An arginine on one of the target's helices stands at the rim of a patch of leucines and valines, offering a binder both a positive charge and a long stem to lean against. The target is a nucleoside/nucleotide kinase family protein from Paracoccaceae, and the binder is a helical miniprotein of 73 residues. Nothing here is measured in a lab: the structures and the effect of each replacement are computed predictions.

Target sequence: MPGPRSVVALAGAPGSGKSTLAEALVARLPGAVLLPMDGFHLDDRVLDARGLRARKGAPETFDAAGFVALLGRVRAGGEVVFPIFDRSREIAIAGAGVIAAETRLVVVEGNYLLLDRDPWRAASYDLTVMLDVPEAELRRRLTARWQGYGADVEAHLQNDMTNALTVIRESRPADLVV

Starting design: DDDDDEEIIRILVRIILALLKLAKRSKNPPLKRILGEGKEEAKEELEEEDPDLAEEIEEEIREMRAEAAARRR

The predicted pose of the binder on its target:
């Protein structure tokens, strides 16, 4: 029988470096599994139907209820398969990741893990961590990300900054702020 | 480069220490083992990058342990 499973949330605004940190943490903890929130992106087909394509990355452009439900299954133990977002194709791929039954530590990484807004508010974790990166630094990093993408750079940056401020302003307190 | 790596390691150690506290409360030996290994690996990396910071982290660990011991009384 597997022992208790622990779930850690690594939250942070876009550009905060949370993905890099999560990968580094898991790499040093044998048997730990990374569960990225990004796999719960709504497909562009759904975003287009809702007029939300320009806001891709915002809290309402994710299957948040699906994420919360899957997280509940993860906390209950056992094997859980989860979607992974494929950046090269810009799609979520169902059943692409596996949390094995014997997994004792799951590191969840995402922008909105602590957002004080339903359905995100219903998410429960054993330890919560927020990466606290100053807004000016986030803007600098996100600007560099979009440079070279032509005329739409400003719109992408504005969208990312809107999402970053949402995380900064509307997230529940974390157990650890870094 | 050097500064970014140092910052990441610093954060990793803090997260691992918080997880060790959680593992002790839940009496979870497999989790304690995983975290102990990760702590030692991160500590070695930190001592290579910034020995003074490694000393600061060790002091933080001692303070956390002293606080926990005081709460048991």
């Amino acid at each position: 029988m597997p022992g208790p499973r622990s779930v850690v949330a690594l939250a942070g605004a876009p550009g905060s470096g949370k993905s890099t940190l999560a990968e580094a943490l898991v790499a040093r903890l044998p048997g730990a599994v990374l569960l990225p929130m990004d796999g719960f992106h709504l497909d562009d087909r759904v975003l287009d139907a809702r007029g939300l394509r320009a806001r891709k990355g915002a809290p309402e452009t994710f299957d948040a209820a699906g994420f919360v439900a899957l997280l509940g299954r993860v906390r209950a133990g056992g094997e859980v398969v989860f979607p992974i977002f494929d950046r090269s194709r810009e799609i979520a791929i169902a059943g692409a990741g596996v949390i094995a039954a014997e997994t004792r530590l799951v590191v969840v990484e995402g922008n909105y893990l602590l957002l004080d807004r339903d359905p995100w508010r219903a998410a429960s974790y054993d330890l919560t961590v927020m990466l606290d990166v100053p807004e000016a630094e986030l803007r600098r990093r996100l600007t560099a990300r979009w440079q070279g993408y032509g005329a739409d750079v400003e719109a992408h940056l504005q969208n990312d900054m809107t999402n970053a401020l949402t995380v900064i302003r509307e997230s529940r307190p974390a157990d650890l702020v870094v | 480069d050097d500064d970014d790596d140092e910052e990441i390691i610093r954060i990793l150690v803090r997260i691992i220490l918080a997880l060790l506290k959680l593992a002790k409360r839940s009496k979870n030996p497999p989790l304690k083992r995983i975290l102990g290994e990760g702590k030692e690996e991160a500590k070695e990396e930190l001592e290579e990058e910034d020995p003074d910071l490694a000393e600061e982290i060790e002091e933080e660990i001692r303070e956390m342990r002293a606080e926990a011991a005081a709460r048991r009384r």

The binder's first helix lays I11, L12, I15, I16, A18 and L19 across the patch. From its second helix, L31, I34 and L35 add nonpolar contacts, while E45 pairs with that arginine, target R28. Every replacement is made in the binder and judged against the working design, the best one so far.

## Design 1: I15Y, P30R, I34V

Together, I15Y, P30R and I34V are predicted to be very harmful. Binder I15 normally sits among target L21, L25 and V129, I34 meets target L29 and P30, and the binder's own P30 grazes target R104. The variant cannot be placed reliably. Tyrosine may be too bulky and polar for its niche, though the three effects cannot be separated.

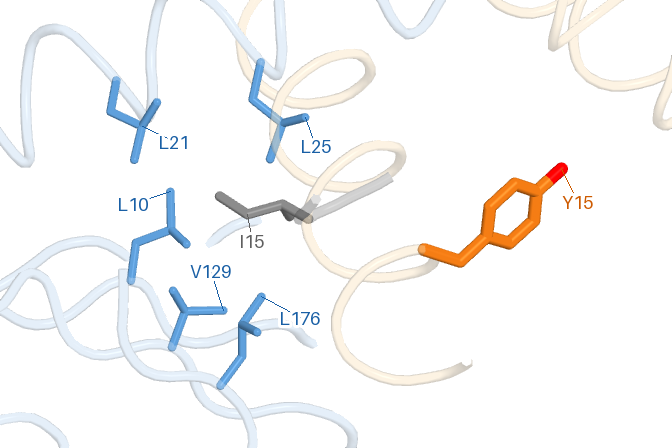
I15Y laid onto the earlier design's pose, with the old side chain gray, the new one orange, and target L21, L25 and V129 blue. The close-ups each come from a single predicted structure, whose polar contacts are dashed; some don't hold up in repeat predictions, and the text doesn't count them.

## Design 2: L31W

With L31W alone, predicted affinity decreases. The leucine rests against target L105, whereas the tryptophan variant has no dependable binding mode. The large, rigid ring probably fits poorly here.

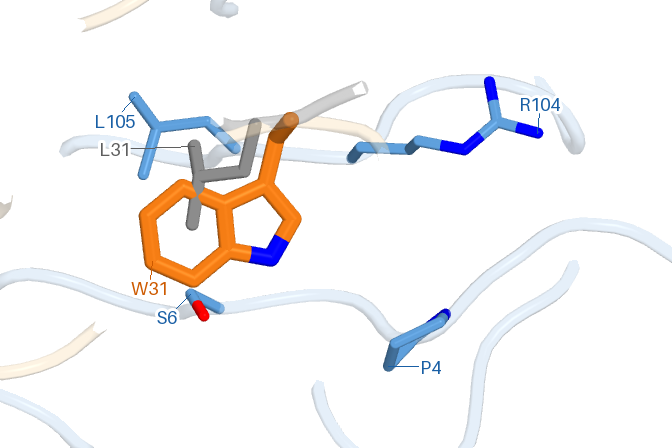
L31W beside target P4, S6, R104 and L105.

## Design 3: L12A, R14I

The pair L12A and R14I is predicted to be harmful. Binder L12 fills the space among target L21, A24, L25 and R28, but alanine only brushes the two leucines. Isoleucine at 14 gives up a hydrogen bond to the backbone of target V177 and scarcely reaches target L176. New contacts elsewhere, including binder I8 with target L21, apparently fail to compensate.

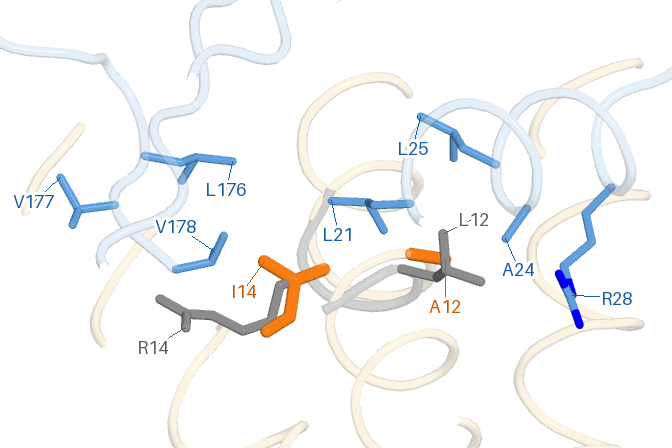
L12A and R14I with target L21, L25, L176 and V177.

## Design 4: I16V, G38N

Predicted affinity decreases with I16V and G38N. In the working design, I16 leans on target L25 and G38 lies just within reach of target R28 and L29. The variant's placement is uncertain; valine may leave a gap, or asparagine may crowd a close approach between helices.

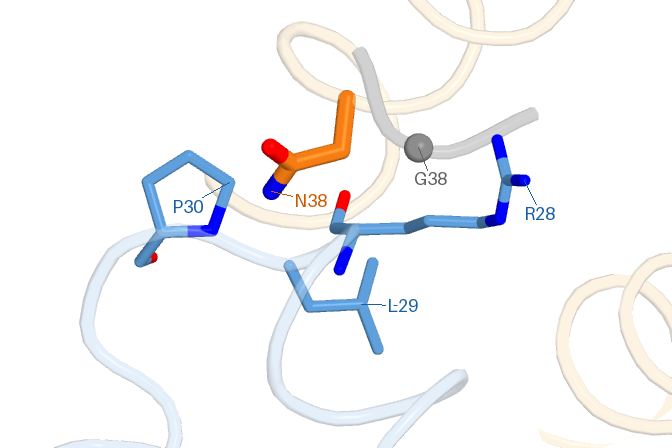
G38N near target R28, L29 and P30.

## Design 5: E6A

E6A is predicted to be helpful and enters the working design. Neither side chain at this first-helix position holds a lasting contact with the target. Elsewhere, binder N28 settles against target P4, while binder R14 loses its hydrogen bond to target V177. These shifts do not clearly explain the gain.

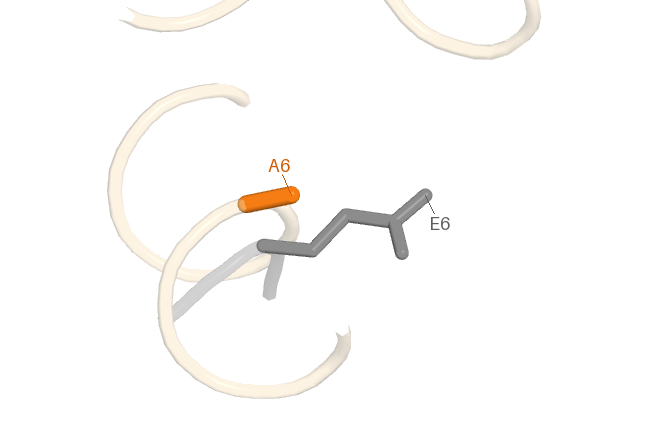
E6A, with no target residue close enough to be drawn.

## Design 6: R14I, A18L, L31A

Combining R14I, A18L and L31A decreases predicted affinity sharply. Binder R14 and L31 touch the target only lightly at this stage, while A18 lies against target L127. No trustworthy arrangement emerges for the variant. Crowding at 18 or a hollow at 31 could contribute, but neither is isolated.

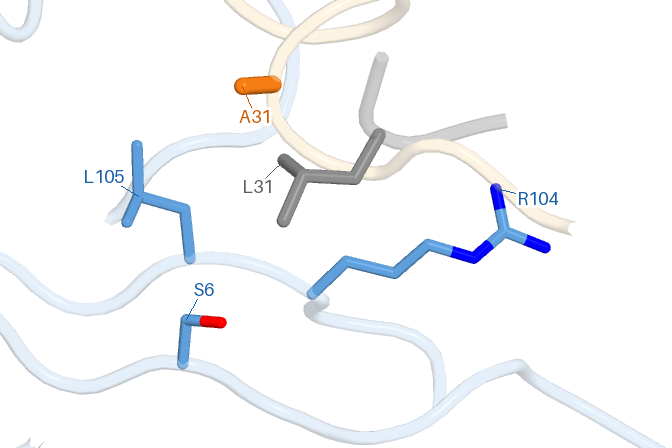
L31A laid onto the earlier design's pose, near target S6, R104 and L105.

## Design 7: L19I, A42D, E44A

The set L19I, A42D and E44A is predicted to be strongly harmful. Binder residue 19 keeps target V8 but trades target L105 and L127 for L25. Positions 42 and 44 make no stable target contact before or after, yet nearby E45 loses its salt bridge to target R28. The combination may shift how the helices sit on the site.

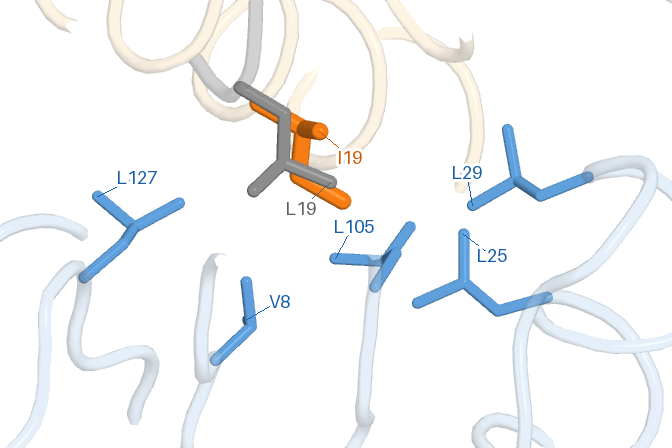
L19I among target V8, L25, L105 and L127.

## Design 8: N28I, P30Y, L31M

With N28I, P30Y and L31M, predicted affinity decreases greatly. Isoleucine in the binder's loop still touches target P4, but its side chain cannot hydrogen bond to that backbone as asparagine does. The tyrosine meets target R104 and the methionine meets target R104 and L105, while binder L19 loses L105. Added contact at the edge may come at the expense of the central fit.

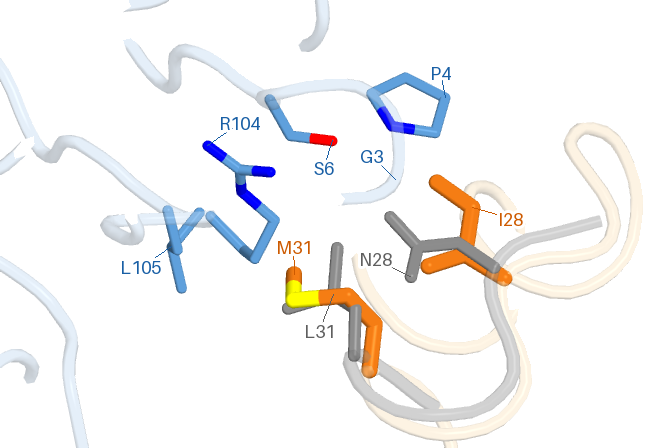
L31M and N28I beside target P4, S6, R104 and L105.

## Design 9: I16V, E45L

Making I16V and E45L together is predicted to be very harmful. The shorter valine only skims target L25 and L29, and leucine at 45 forfeits the salt bridge with target R28. Both losses are plausible causes, in unknown proportion.

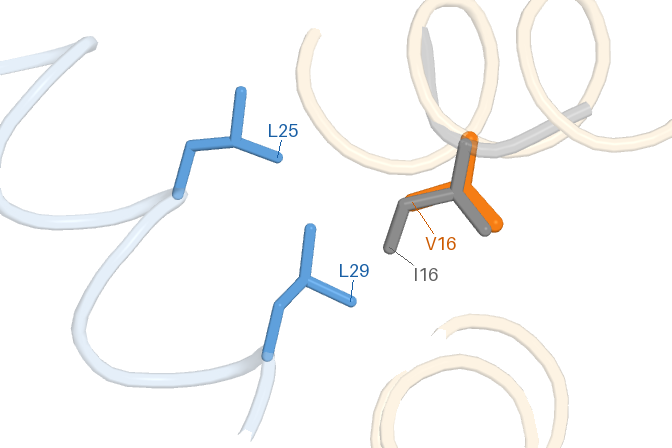
I16V next to target L25 and L29.

## Design 10: R14K

R14K is predicted to be harmless, though it brings no gain and is not kept. The arginine lightly touches target L176, V177 and V178, and lysine just reaches L176. Such a loose contact seems to accept either long, positive side chain.

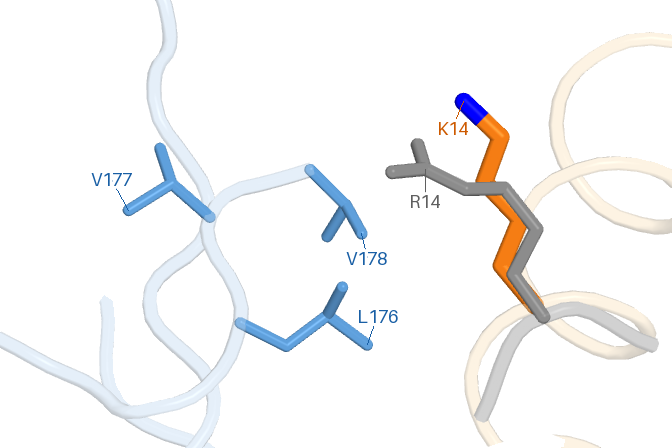
R14K alongside target L176, V177 and V178.

## Design 11: L12W, L22S

L12W with L22S gives a large decrease in predicted affinity. Binder L12 ordinarily nestles into the target helix between L21 and R28, and binder L22 lies against target D126. The variant has no reliable placement, so we can only infer that tryptophan overfills one spot, serine underfills the other, or both.

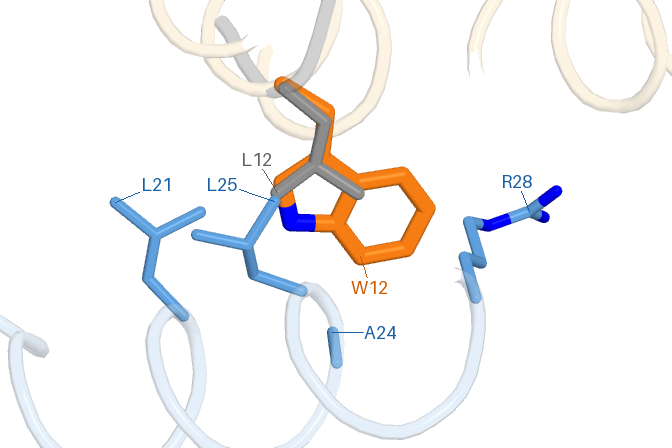
L12W with target L21, A24, L25 and R28.

## Design 12: L35M

The single replacement L35M is predicted to be harmful. Both side chains contact target L29, and binder R14 even regains its hydrogen bond to target V177, so the contacts do not explain the result. The more flexible methionine may cost more to hold in place.

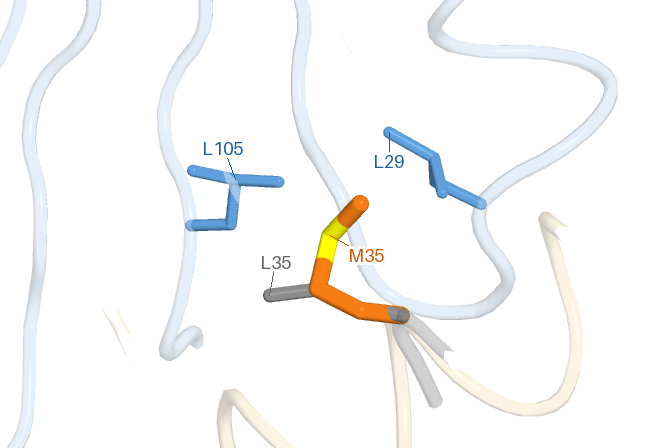
L35M near target L29 and L105.

## Design 13: A18L, E45S

A18L and E45S together decrease predicted affinity steeply. Leucine at 18 keeps target L127 and adds target L176, but binder I15 comes away from target L21, as though the extra bulk lifts the helix. Serine also abandons the salt bridge to target R28, so either replacement could be responsible.

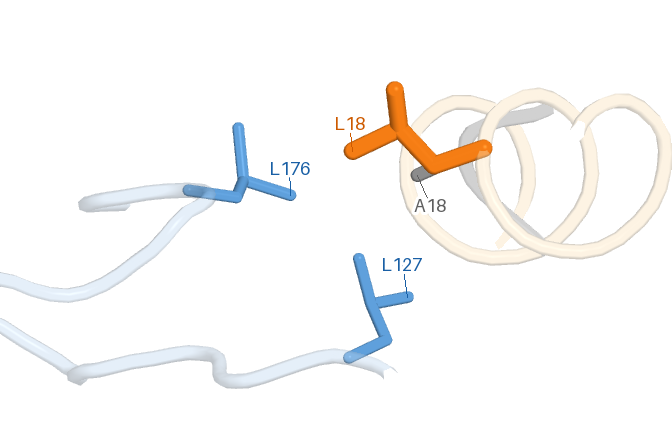
A18L beside target L127 and L176.

## Design 14: D5R, N28D

With D5R and N28D, predicted affinity increases, and both join the working design. In the binder's loop, aspartate exchanges the hydrogen bond to target P4 for a salt bridge with target R104. Binder position 5, previously without a steady partner, now puts a positive charge near target R28, which should be repulsive. The salt bridge is the likelier benefit, although it is not tested alone.

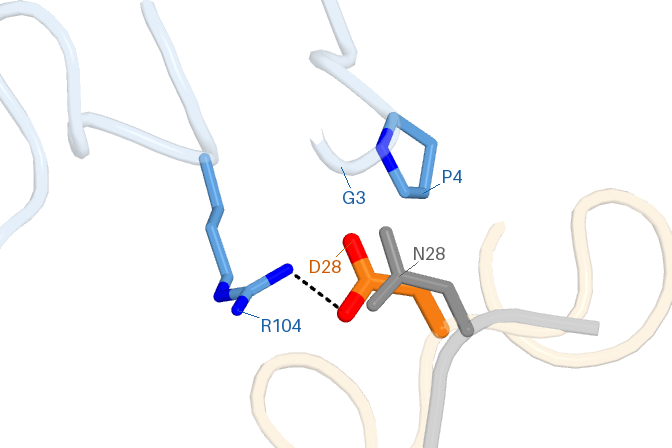
N28D with target G3, P4 and R104.

## Design 15: I16E

On its own, I16E is predicted to be highly harmful. Glutamate still lies against target L25, but a leucine offers nothing to replace the water that a carboxylate sheds on burial, which probably accounts for much of the loss. The salt bridge from binder D28 to target R104 also disappears.

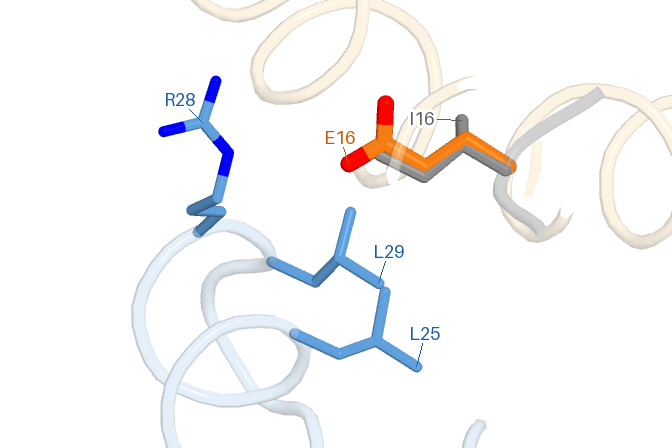
I16E near target L25, R28 and L29.

## Design 16: R5K, I15L, L19I

R5K, I15L and L19I are predicted to be harmless as a group, and the working design stays as it is. Leucine at 15 preserves the contacts with target L21, L25 and V129, and lysine sits clear of target R28. Binder residues 18 and 19 both lose target L127, although 19 retains target V8 and L105. Less repulsion may offset less packing, or each change may matter little.

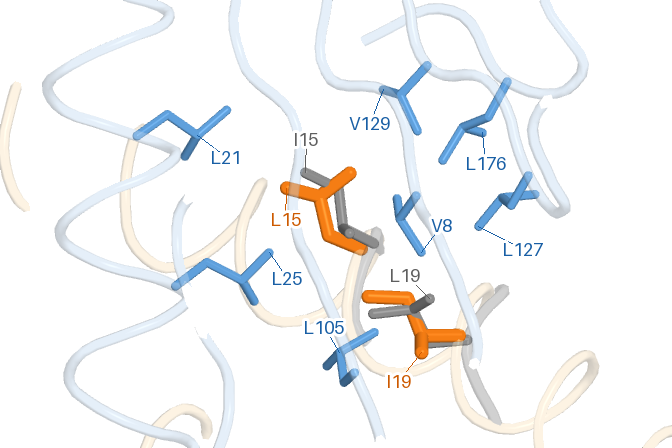
I15L and L19I among target V8, L21, L25, L105, L127 and V129.

## Design 17: I11V, L19F, I34S

After I11V, L19F and I34S, predicted affinity decreases. Valine maintains contact with target L21 and V178, and phenylalanine adds target L25 to the leucine's partners. Serine, however, only grazes target L29, which binder I34 covers. That lost nonpolar cover is a reasonable suspect, though the other two replacements may contribute.

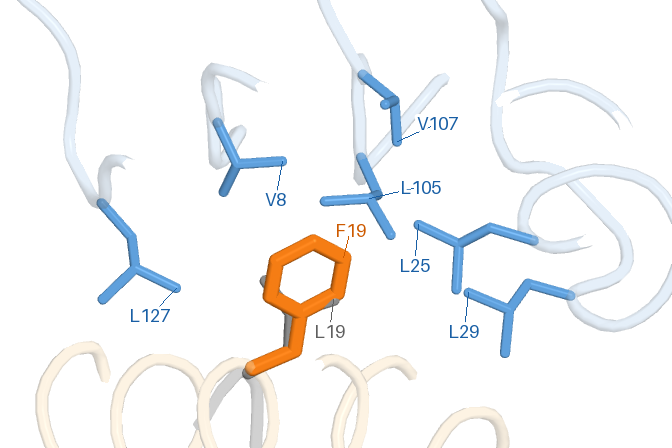
L19F among target V8, L25, L105 and L127.

## Design 18: L22M, P30I, G38A

The combination of L22M, P30I and G38A is predicted to be helpful, and all three are kept. Methionine stays on target D126 and also reaches target S6. Isoleucine rests on target R104, as the proline does by this stage, and alanine, like glycine, barely meets target R28 and L29. The gain could reflect the longer reach or a steadier second helix, since glycine and proline often destabilize helices.

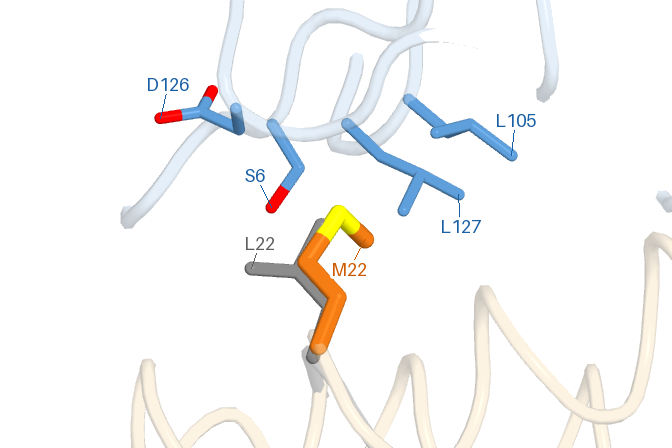
L22M with target S6, L105, D126 and L127.

## The final design

Design 18 is the best overall. It carries D5R, E6A, L22M, N28D, P30I and G38A, with a confidently modelled interface and predicted affinity far above that of the start.

Final sequence: DDDDRAEIIRILVRIILALLKMAKRSKDPILKRILGEAKEEAKEELEEEDPDLAEEIEEEIREMRAEAAARRR

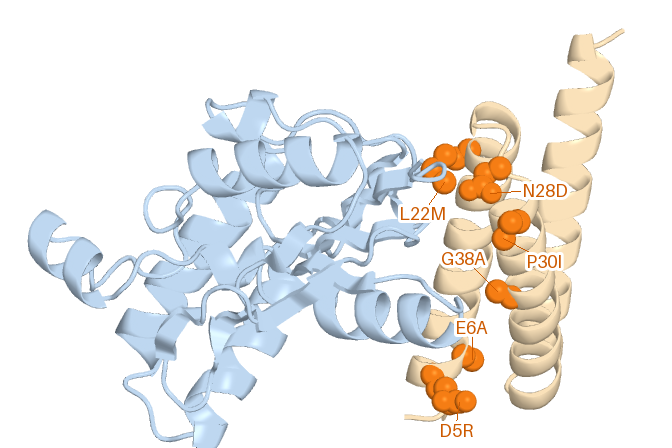
The final complex, with the target pale blue, the binder pale orange and side chains that differ from the start as orange spheres.

## What this target wants

The predictions favor medium-sized aliphatic side chains at binder positions 11, 12, 15, 16 and 19, covering target V8, L21, L25, L105, L127, V129 and V178. They also favor keeping a small alanine at binder position 18, leucine at 31 against target L105, and isoleucine and leucine at 34 and 35 over target L29.

At the rim, the preferred design answers each target arginine with an acid: binder E45 for target R28, and binder D28 for target R104. Nonpolar side chains at binder positions 22 and 30 complete that edge, and position 14 accepts arginine or lysine.

The clearest things to avoid, each modelled alone, are glutamate at binder position 16, tryptophan at 31 and methionine at 35. Less certainly, because the replacements come in groups, the predictions also disfavor large rings at 12 or 15, leucine at 18, smaller side chains at 12, 16 or 34, and loss of the acid at 45.